Researcher: The target is a bacterial HypC/HybG/HupF family chaperone, a small protein involved in hydrogenase maturation. Its site consists of strands and neighboring loops, and the binder is an antibody Fv.

Target: MCLAVPLEIKEILDNERAVAIQGSAEMEINISLVENPAAGDFVIVHAGFAIETLDIIEAEARLDLFKEMTTE

Starting design: VH: EVQLQQSGAELVKPGASVKLSCTASGFILRRYAMHWVKQRPEQGLEWIGRILPKSGNTKYDPKFQGKATITADTSSNTAYLQLSSLTSEDTAVYYCARDTSMKYWGQGTTLTVSS VL: DIVLTQSQKFMSTSVGDRVSVTCKASQNVGNDLAWYQQKPGQSPKALIYSASTRMSGVPDRFTGSGSGTDFTLTISNVQSEDLAEYFCQQNYGFPFTFGGGTKLEIK

Here is the predicted structure of the unmutated complex.
């Protein structure tokens, strides 16, 4: 099951790449499919690509849901 | 080429305020975390805080809350550090830096607070 | 606050030698540690980020290693232009903090 947990952009590397984080995990993602990506943005990642940027309220809601699922 | 051009040296009196600037060239400020760092002789480097220019979100070292205000103007590609109620302890070189890992640094601005 | 300790404040070495600058964090910072070089009269220059990733243009004789709490910047084949102060810095948690610095002198 693929839960669409938001990742936060920690650092922009270039026009196409960024480092994203979730908890202590870091991964490089492709950001070429989203408009105007920036450090601090929360994104949904599929197959290594950011496909959607979330506002902070929506990102927090999805992260809270993820925490509830992983604490069981 | 990534460059951060900082404003010129400042000589100010105790009790005043000052606003230092850091103008980005070669990149879009809006996309990157921007930091301010203080350096005094023999005191090393102290992180003041950072701004995420897109959202305006800031974080400060508690030592600088109430002293420092970090802002950004994305239309002019410039970040700012305002220091208030200046004392001799604020005499230092102030740097701006780009990225969470602070990979690019400005040339520094010397602030002297003297009565 | 996460305290970074660089236990050696001064180090002296010779051209061609190998020197190691250490940095110990007061808690686990993962790989979120950077190394900076500051030559006299200049601003800091990033050498290493993410513990071991070298900045573009930095000679490969500069190597970052370690993770968690114990980190090392190794300079192999030291050159006269490596005269500088070296700082570690963590970006794991706010407030971000720097080590106290290690001044490297070249005999």
């Amino acid at each position: 099951m693929c839960l669409a947990v938001p990742l936060e952009i920690k650092e922009i590397l270039d026009n196409e790449r960024a480092v994203a984080i979730q908890g202590s995990a870091e991964m490089e993602i492709n950001i070429s499919l989203v408009e105007n990506p920036a450090a601090g943005d929360f994104v949904i990642v599929h197959a290594g690509f950011a496909i959607e940027t979330l506002d902070i309220i929506e990102a927090e809601a999805r992260l809270d849901l993820f925490k509830e699922m992983t604490t069981e | 080429e990534v460059q951060l051009q900082q404003s010129g040296a400042e000589l100010v009196k105790p009790g005043a305020s000052v606003k230092l600037s850091c103008t980005a060239s070669g990149f879009i400020l809006r996309r990157y975390a921007m930091h301010w760092v203080k350096q005094r002789p023999e005191q090393g480097l102290e992180w003041i805080g950072r701004i995420l220019p897109k959202s305006g979100n800031t974080k400060y070292d508690p030592k600088f809350q109430g002293k420092a205000t970090i802002t950004a103007d994305t239309s002019s590609n410039t970040a700012y550090l305002q220091l208030s109620s200046l004392t001799s302890e604020d005499t230092a070189v102030y740097y701006c830096a780009r990225d969470t890992s602070m990979k690019y640094w400005g040339q520094g601005t010397t602030l002297t607070v003297s009565s | 606050d996460i305290v970074l300790t660089q236990s050696q404040k001064f180090m002296s070495t010779s051209v061609g030698d190998r020197v190691s600058v250490t940095c110990k964090a007061s808690q686990n910072v993962g790989n979120d540690l950077a190394w900076y070089q500051q030559k006299p009269g200049q601003s800091p220059k990033a050498l290493i980020y993410s513990a071991s990733t070298r900045m573009s243009g930095v000679p490969d004789r500069f190597t970052g290693s370690g993770s968690g709490t114990d980190f090392t910047l190794t300079i192999s084949n030291v050159q006269s232009e490596d005269l500088a102060e070296y700082f570690c810095q963590q970006n794991y948690g706010f407030p971000f903090t720097f080590g106290g610095g290690t001044k490297l002198e070249i005999k």

Modeller: None of these binders has been made or tested, so every structure and binding effect is a prediction. Numbering runs sequentially along each chain, not by an antibody scheme. VH or VL marks antibody residues; all others are the target's.

Initially, VH CDR-H3 lies against K10 and E11, while VL D32 forms a salt bridge with K10. VH Y32 rests on I12, VH L52 on A39, and VH K54 pairs with D41.

Researcher: What does VH R31P do in CDR-H1?

Modeller: Predicted binding is essentially unchanged. Proline keeps arginine's backbone hydrogen bond with A39 and adds contact with A38, suggesting that the main chain matters most here. The starting design remains the running best.

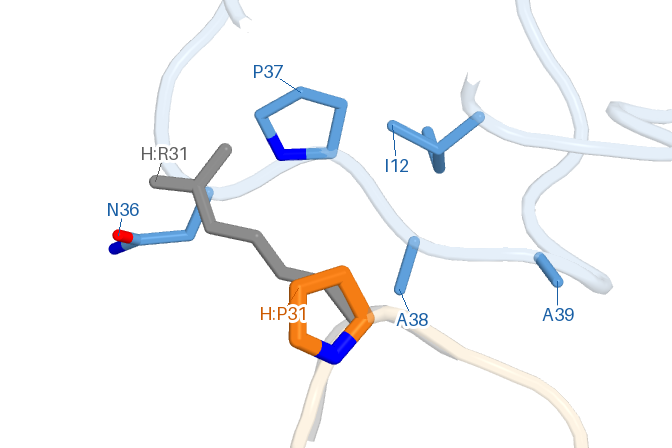
VH R31P near target A38 and A39, with the old side chain gray, the new one orange and target residues blue. These views use one predicted model apiece and draw its polar contacts as dashes; the text goes by what most predictions agree on, which may be fewer bonds.

Researcher: And VH R30S, R31W and D99L together?

Modeller: This candidate is computed to be highly unfavorable and is dropped. VH R30 grazed N36 and A38, VH R31 bonded to A39, and VH D99 lay against E11. No reliable binding arrangement emerges, and no single mutation can be blamed.

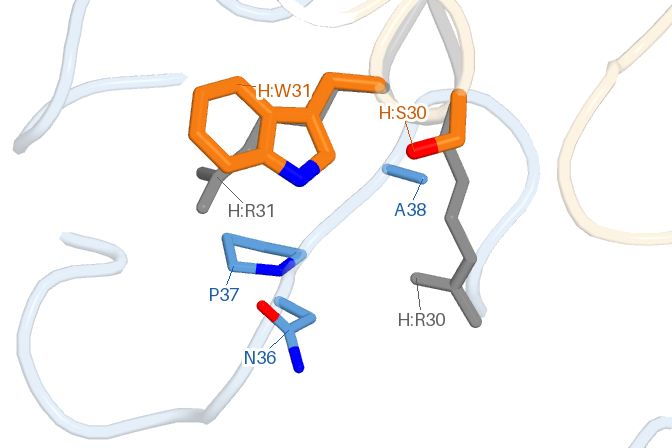
VH R31W and R30S, overlaid on the earlier pose, near target N36, P37 and A38.

Researcher: How about combining VH Y32I, L52T and D99K?

Modeller: They are predicted to destabilize the complex severely, so the running best stays. The original residues met I12, A39 and E11 respectively. Lysine might seem a natural partner for E11, but this candidate's placement is too uncertain to judge any individual contact.

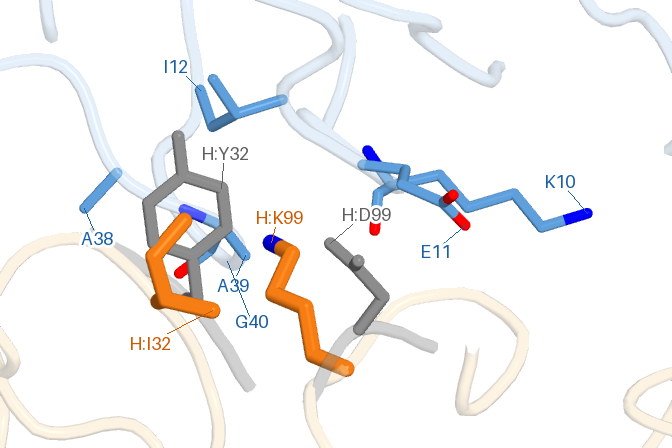
VH D99K and Y32I, overlaid on the earlier pose, near target E11, I12 and A39.

Researcher: What about VH L52Y in CDR-H2?

Modeller: It is predicted to improve binding and becomes the running best. Leucine contacted only A39. Tyrosine covers A39 and G40 and hydrogen-bonds to E8, while VL N91 gains a hydrogen bond to K10. A flat ring with a polar tip probably suits these small residues bordered by an acid.

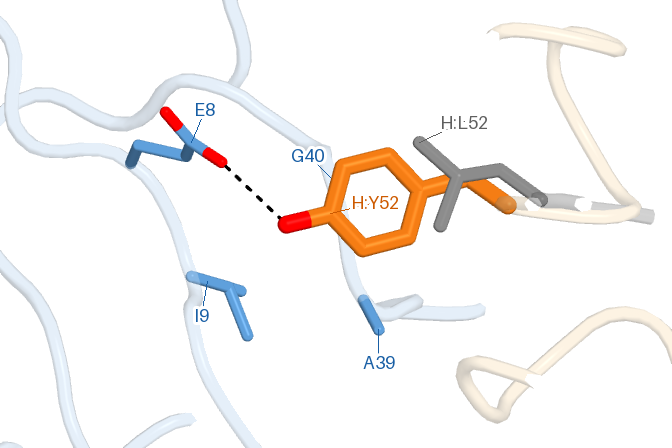
VH L52Y beside target E8, A39 and G40.

Researcher: Does VL Y92P in CDR-L3 make a difference?

Modeller: It is computed to be about neutral and is not kept. Tyrosine only brushed S24, and proline makes no lasting contact, so there was apparently little to lose.

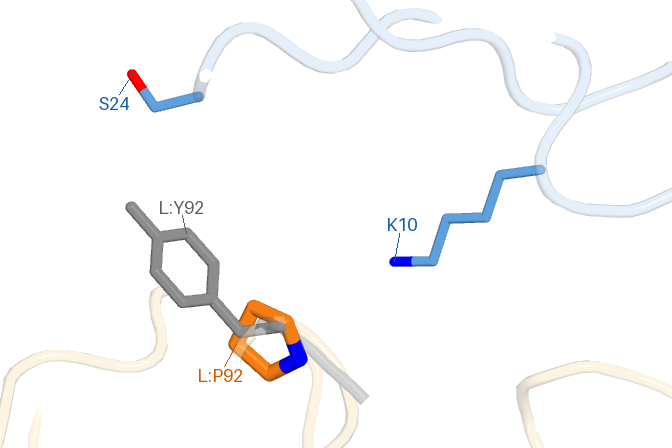
VL Y92P near target K10 and S24.

Researcher: What happens with VH Y32R in CDR-H1?

Modeller: Arginine is predicted to impair binding, so tyrosine stays. Both lie against I12, and arginine adds a hydrogen bond to its backbone. That bond may not compensate for putting a flexible, charged side chain against a hydrophobic one.

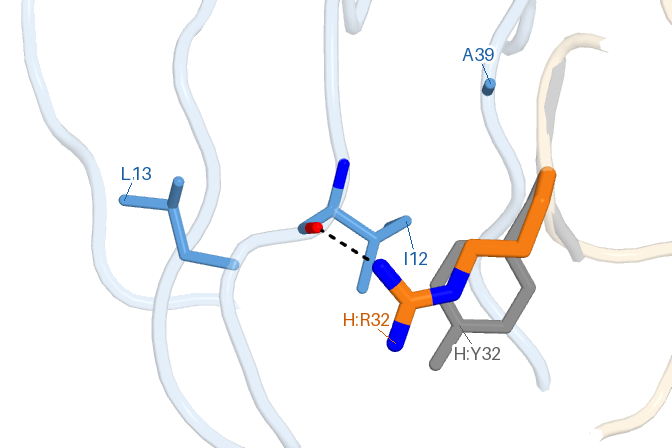
VH Y32R beside target I12, L13 and A39.

Researcher: And its neighbor, VH A33S?

Modeller: This mutation is predicted to stabilize the complex, giving a new running best. Serine, like alanine, merely skims A39, so its own contacts do not explain the gain. VH Y52 now also presses against E8, and VH T100 against E11, hinting at a subtle resettling of the loops.

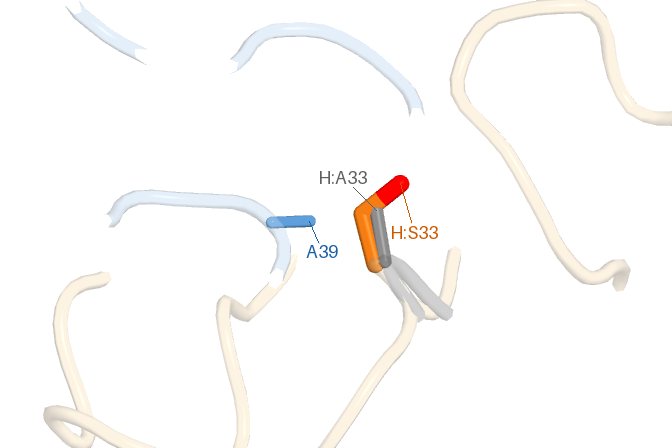
VH A33S near target A39.

Researcher: What does reversing a charge with VL D32K do in CDR-L1?

Modeller: It is computed to be unfavorable and is discarded. Aspartate paired with K10 while sitting near the like-charged E26; lysine pairs with E26 but sits near K10. VH S101 also loses its hydrogen bonds to E11, and VH T100 its contact there. Complementing K10 seems to matter more than complementing E26.

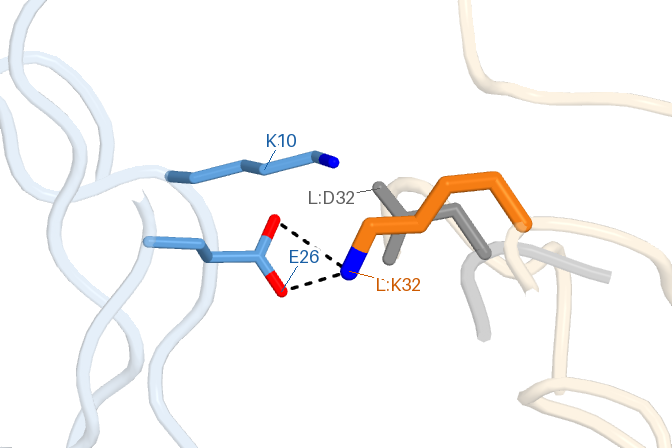
VL D32K with target K10 and E26.

Researcher: How do VH I28T, VH T100A and VL Y92S fare together?

Modeller: The combination is predicted to improve binding, and all three enter the running best. VH position 28 has no persistent contact before or after. VH A100 still rests on K10 but gives up threonine's hydrogen bond to the K10 backbone and its contact with E11. VL S92 grazes K10 instead of S24, and VL N91 now nestles against K10. Smaller neighbors may accommodate that lysine better, but credit cannot be assigned to one mutation.

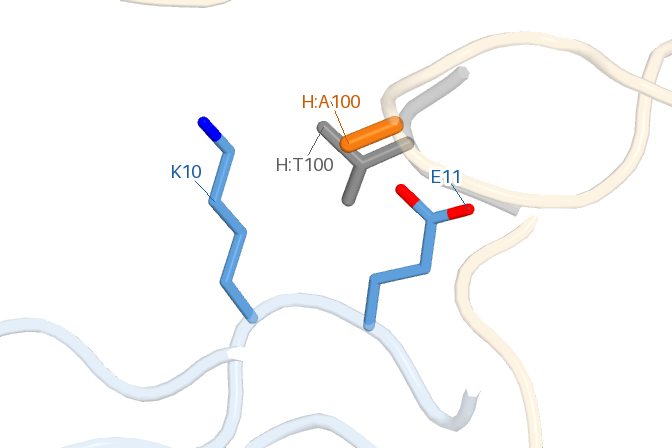
VH T100A beside target K10 and E11.

Researcher: What about VH K54P in CDR-H2?

Modeller: Proline is predicted to destabilize the complex greatly and is rejected. Lysine lay against A38 and D41 and formed a salt bridge with D41, whereas proline holds no stable contact. Losing both reach and charge probably explains this, though proline may also distort the loop.

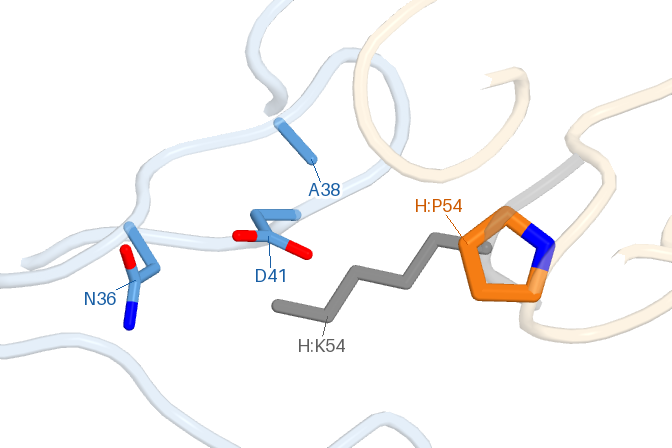
VH K54P near target N36, A38 and D41.

Researcher: And VL S92F?

Modeller: Predicted binding hardly moves, so serine stays. Serine lightly touched K10, and phenylalanine does little more, brushing K10 and S24. This looks like a tolerant position at the rim.

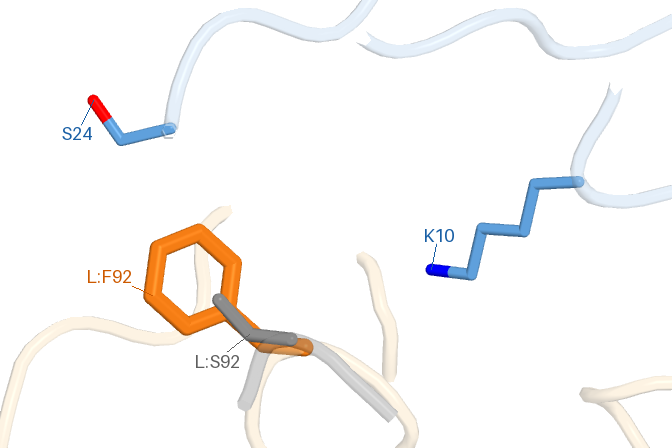
VL S92F near target K10 and S24.

Researcher: How does VH S33N compare?

Modeller: It is computed to be strongly unfavorable and is not adopted. Serine only skimmed K10 and A39; asparagine hydrogen-bonds to the K10 backbone and presses on A39. The extra contacts do not explain the loss, but a space that accepts alanine and serine may be too tight for asparagine.

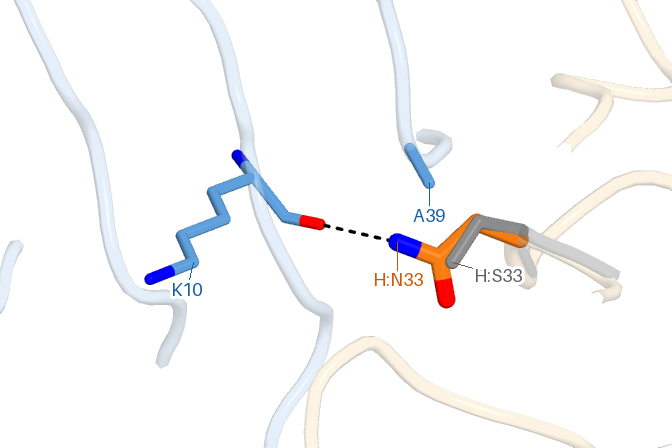
VH S33N with target K10 and A39.

Researcher: What does VH D99T do in CDR-H3?

Modeller: It is predicted to impair binding severely, so aspartate is retained. Threonine keeps the contact with E11 and replaces a like-charge pairing with a hydrogen bond, which leaves the result unexplained by the contacts. Aspartate might help shape CDR-H3, but that is conjecture.

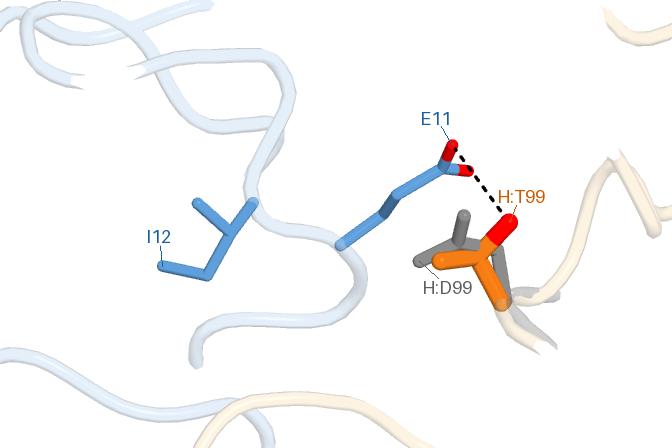
VH D99T near target E11 and I12.

Researcher: Suppose VH Y52Q, VH S101I and VL D32K are combined?

Modeller: That candidate is predicted to destabilize the complex badly and is set aside. It replaces side chains that engaged E8, E11 and K10 respectively, and no dependable bound structure results. VL D32K was already unfavorable alone, but the shares here cannot be separated.

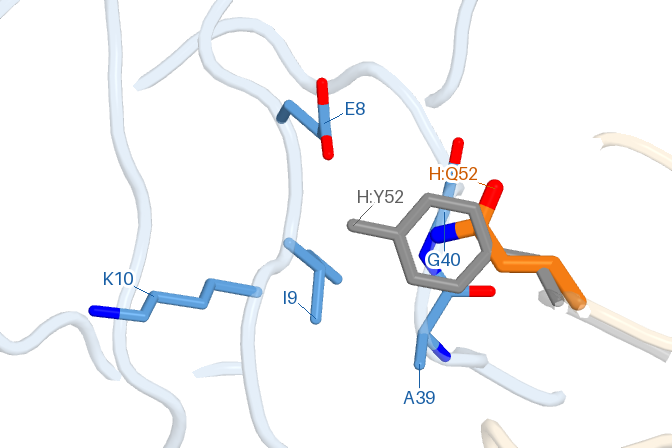
VH Y52Q, overlaid on the earlier pose, near target E8, A39 and G40.

Researcher: And VL N91E in CDR-L3?

Modeller: Glutamate is computed to be unfavorable, leaving asparagine in place. Both lie against K10 and hydrogen-bond to it through their backbone. Glutamate turns asparagine's other hydrogen bond into a salt bridge, but also brings negative charge near E11. With VL D32 already pairing with K10, the repulsion may outweigh the attraction.

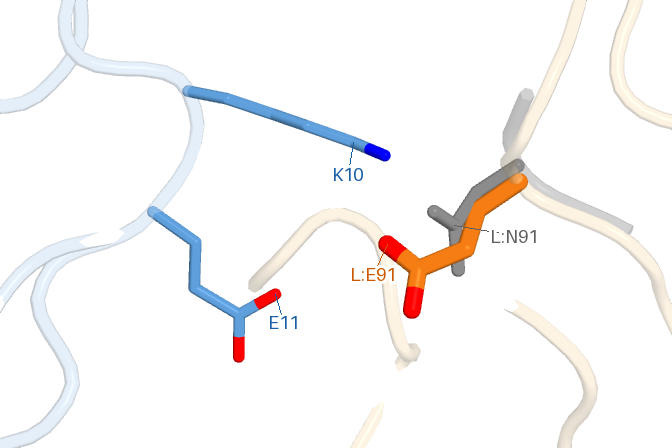
VL N91E beside target K10 and E11.

Researcher: What is the effect of VH Y32F?

Modeller: It is computed to be roughly neutral, and the running best is unchanged. Phenylalanine rests on I12 as tyrosine did, suggesting that the ring matters and the hydroxyl is dispensable.

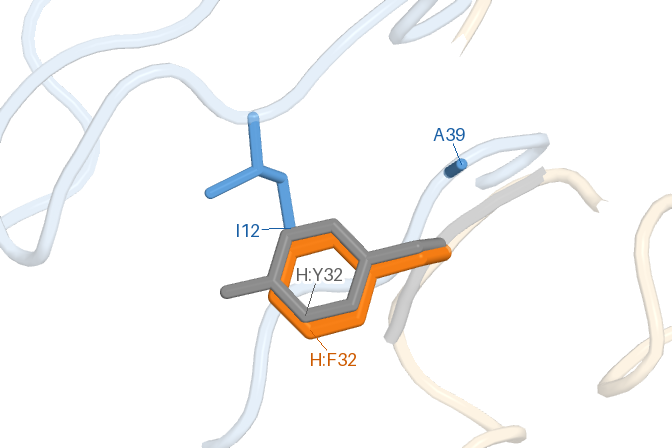
VH Y32F near target I12 and A39.

Researcher: How about VH Y52D?

Modeller: A large destabilization of the complex is predicted, so tyrosine remains. Its ring covered A39 and G40, and it bonded to E8. The aspartate candidate cannot be placed with confidence, but a short acid would plausibly lose that coverage and repel E8.

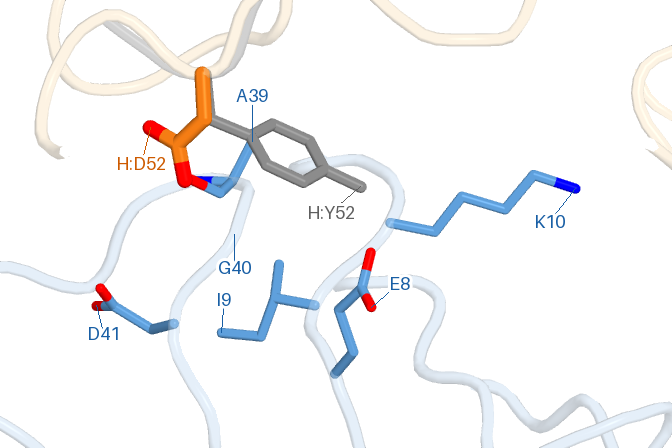
VH Y52D, overlaid on the earlier pose, near target E8, A39, G40 and D41.

Researcher: And VH R30L, S33A and Y52L together?

Modeller: They are predicted to impair binding and are not carried forward. VH position 30 grazes A38 either way, VH A33 loses serine's faint touch on K10, and VH L52 keeps A39 but loses E8 and G40. VH R31 gains contact with A38. Undoing two favorable mutations probably accounts for the decline, although VH R30L is not isolated.

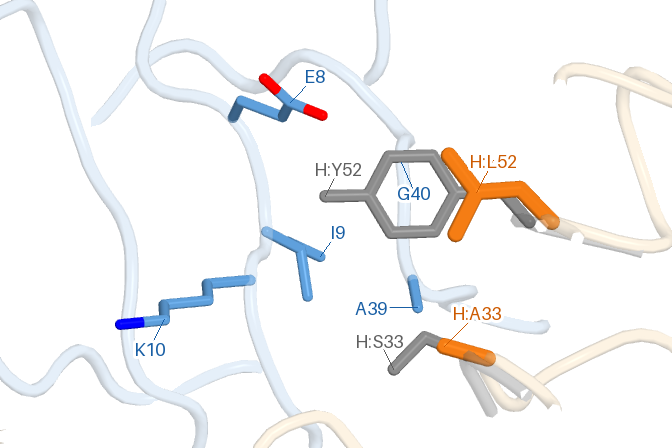
VH Y52L and S33A near target E8, K10, A39 and G40.

Researcher: Which design is best overall?

Modeller: The one carrying VH I28T, A33S, L52Y and T100A with VL Y92S. It is predicted to bind far better than the starting design, with a confidently modelled interface.

Final design: VH: EVQLQQSGAELVKPGASVKLSCTASGFTLRRYSMHWVKQRPEQGLEWIGRIYPKSGNTKYDPKFQGKATITADTSSNTAYLQLSSLTSEDTAVYYCARDASMKYWGQGTTLTVSS VL: DIVLTQSQKFMSTSVGDRVSVTCKASQNVGNDLAWYQQKPGQSPKALIYSASTRMSGVPDRFTGSGSGTDFTLTISNVQSEDLAEYFCQQNSGFPFTFGGGTKLEIK

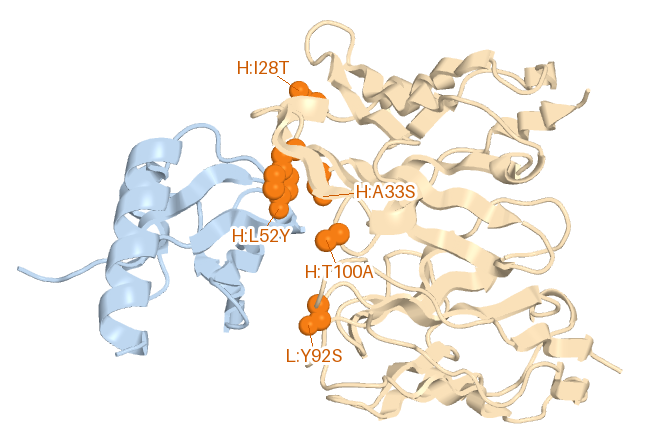
The final complex, with the target pale blue, the binder pale orange and side chains that differ from the start as orange spheres.

Researcher: What does this target want from a binder?

Modeller: Around K10, the predictions favor an acid at VL 32 and a neutral amide at VL 91, with alanine at VH 100 acceptable. E11 is held by hydrogen bonds from VH S101 and a salt bridge from VH K103, and VH D99 is preferred beside it despite the like charge.

They also favor tyrosine at VH 52 to span E8, A39 and G40, lysine at VH 54 for D41, an aromatic ring at VH 32 against I12, and a small residue, preferably serine, at VH 33. VH 31 contributes its backbone, and VL 92 tolerates varied side chains.

They disfavor bulk at VH 33, proline at VH 54, aspartate at VH 52, positive charge at VH 32 or VL 32, and an acid at VL 91. An added hydrogen bond or salt bridge does not by itself improve predicted binding; the side chain must also suit the space and charges around it.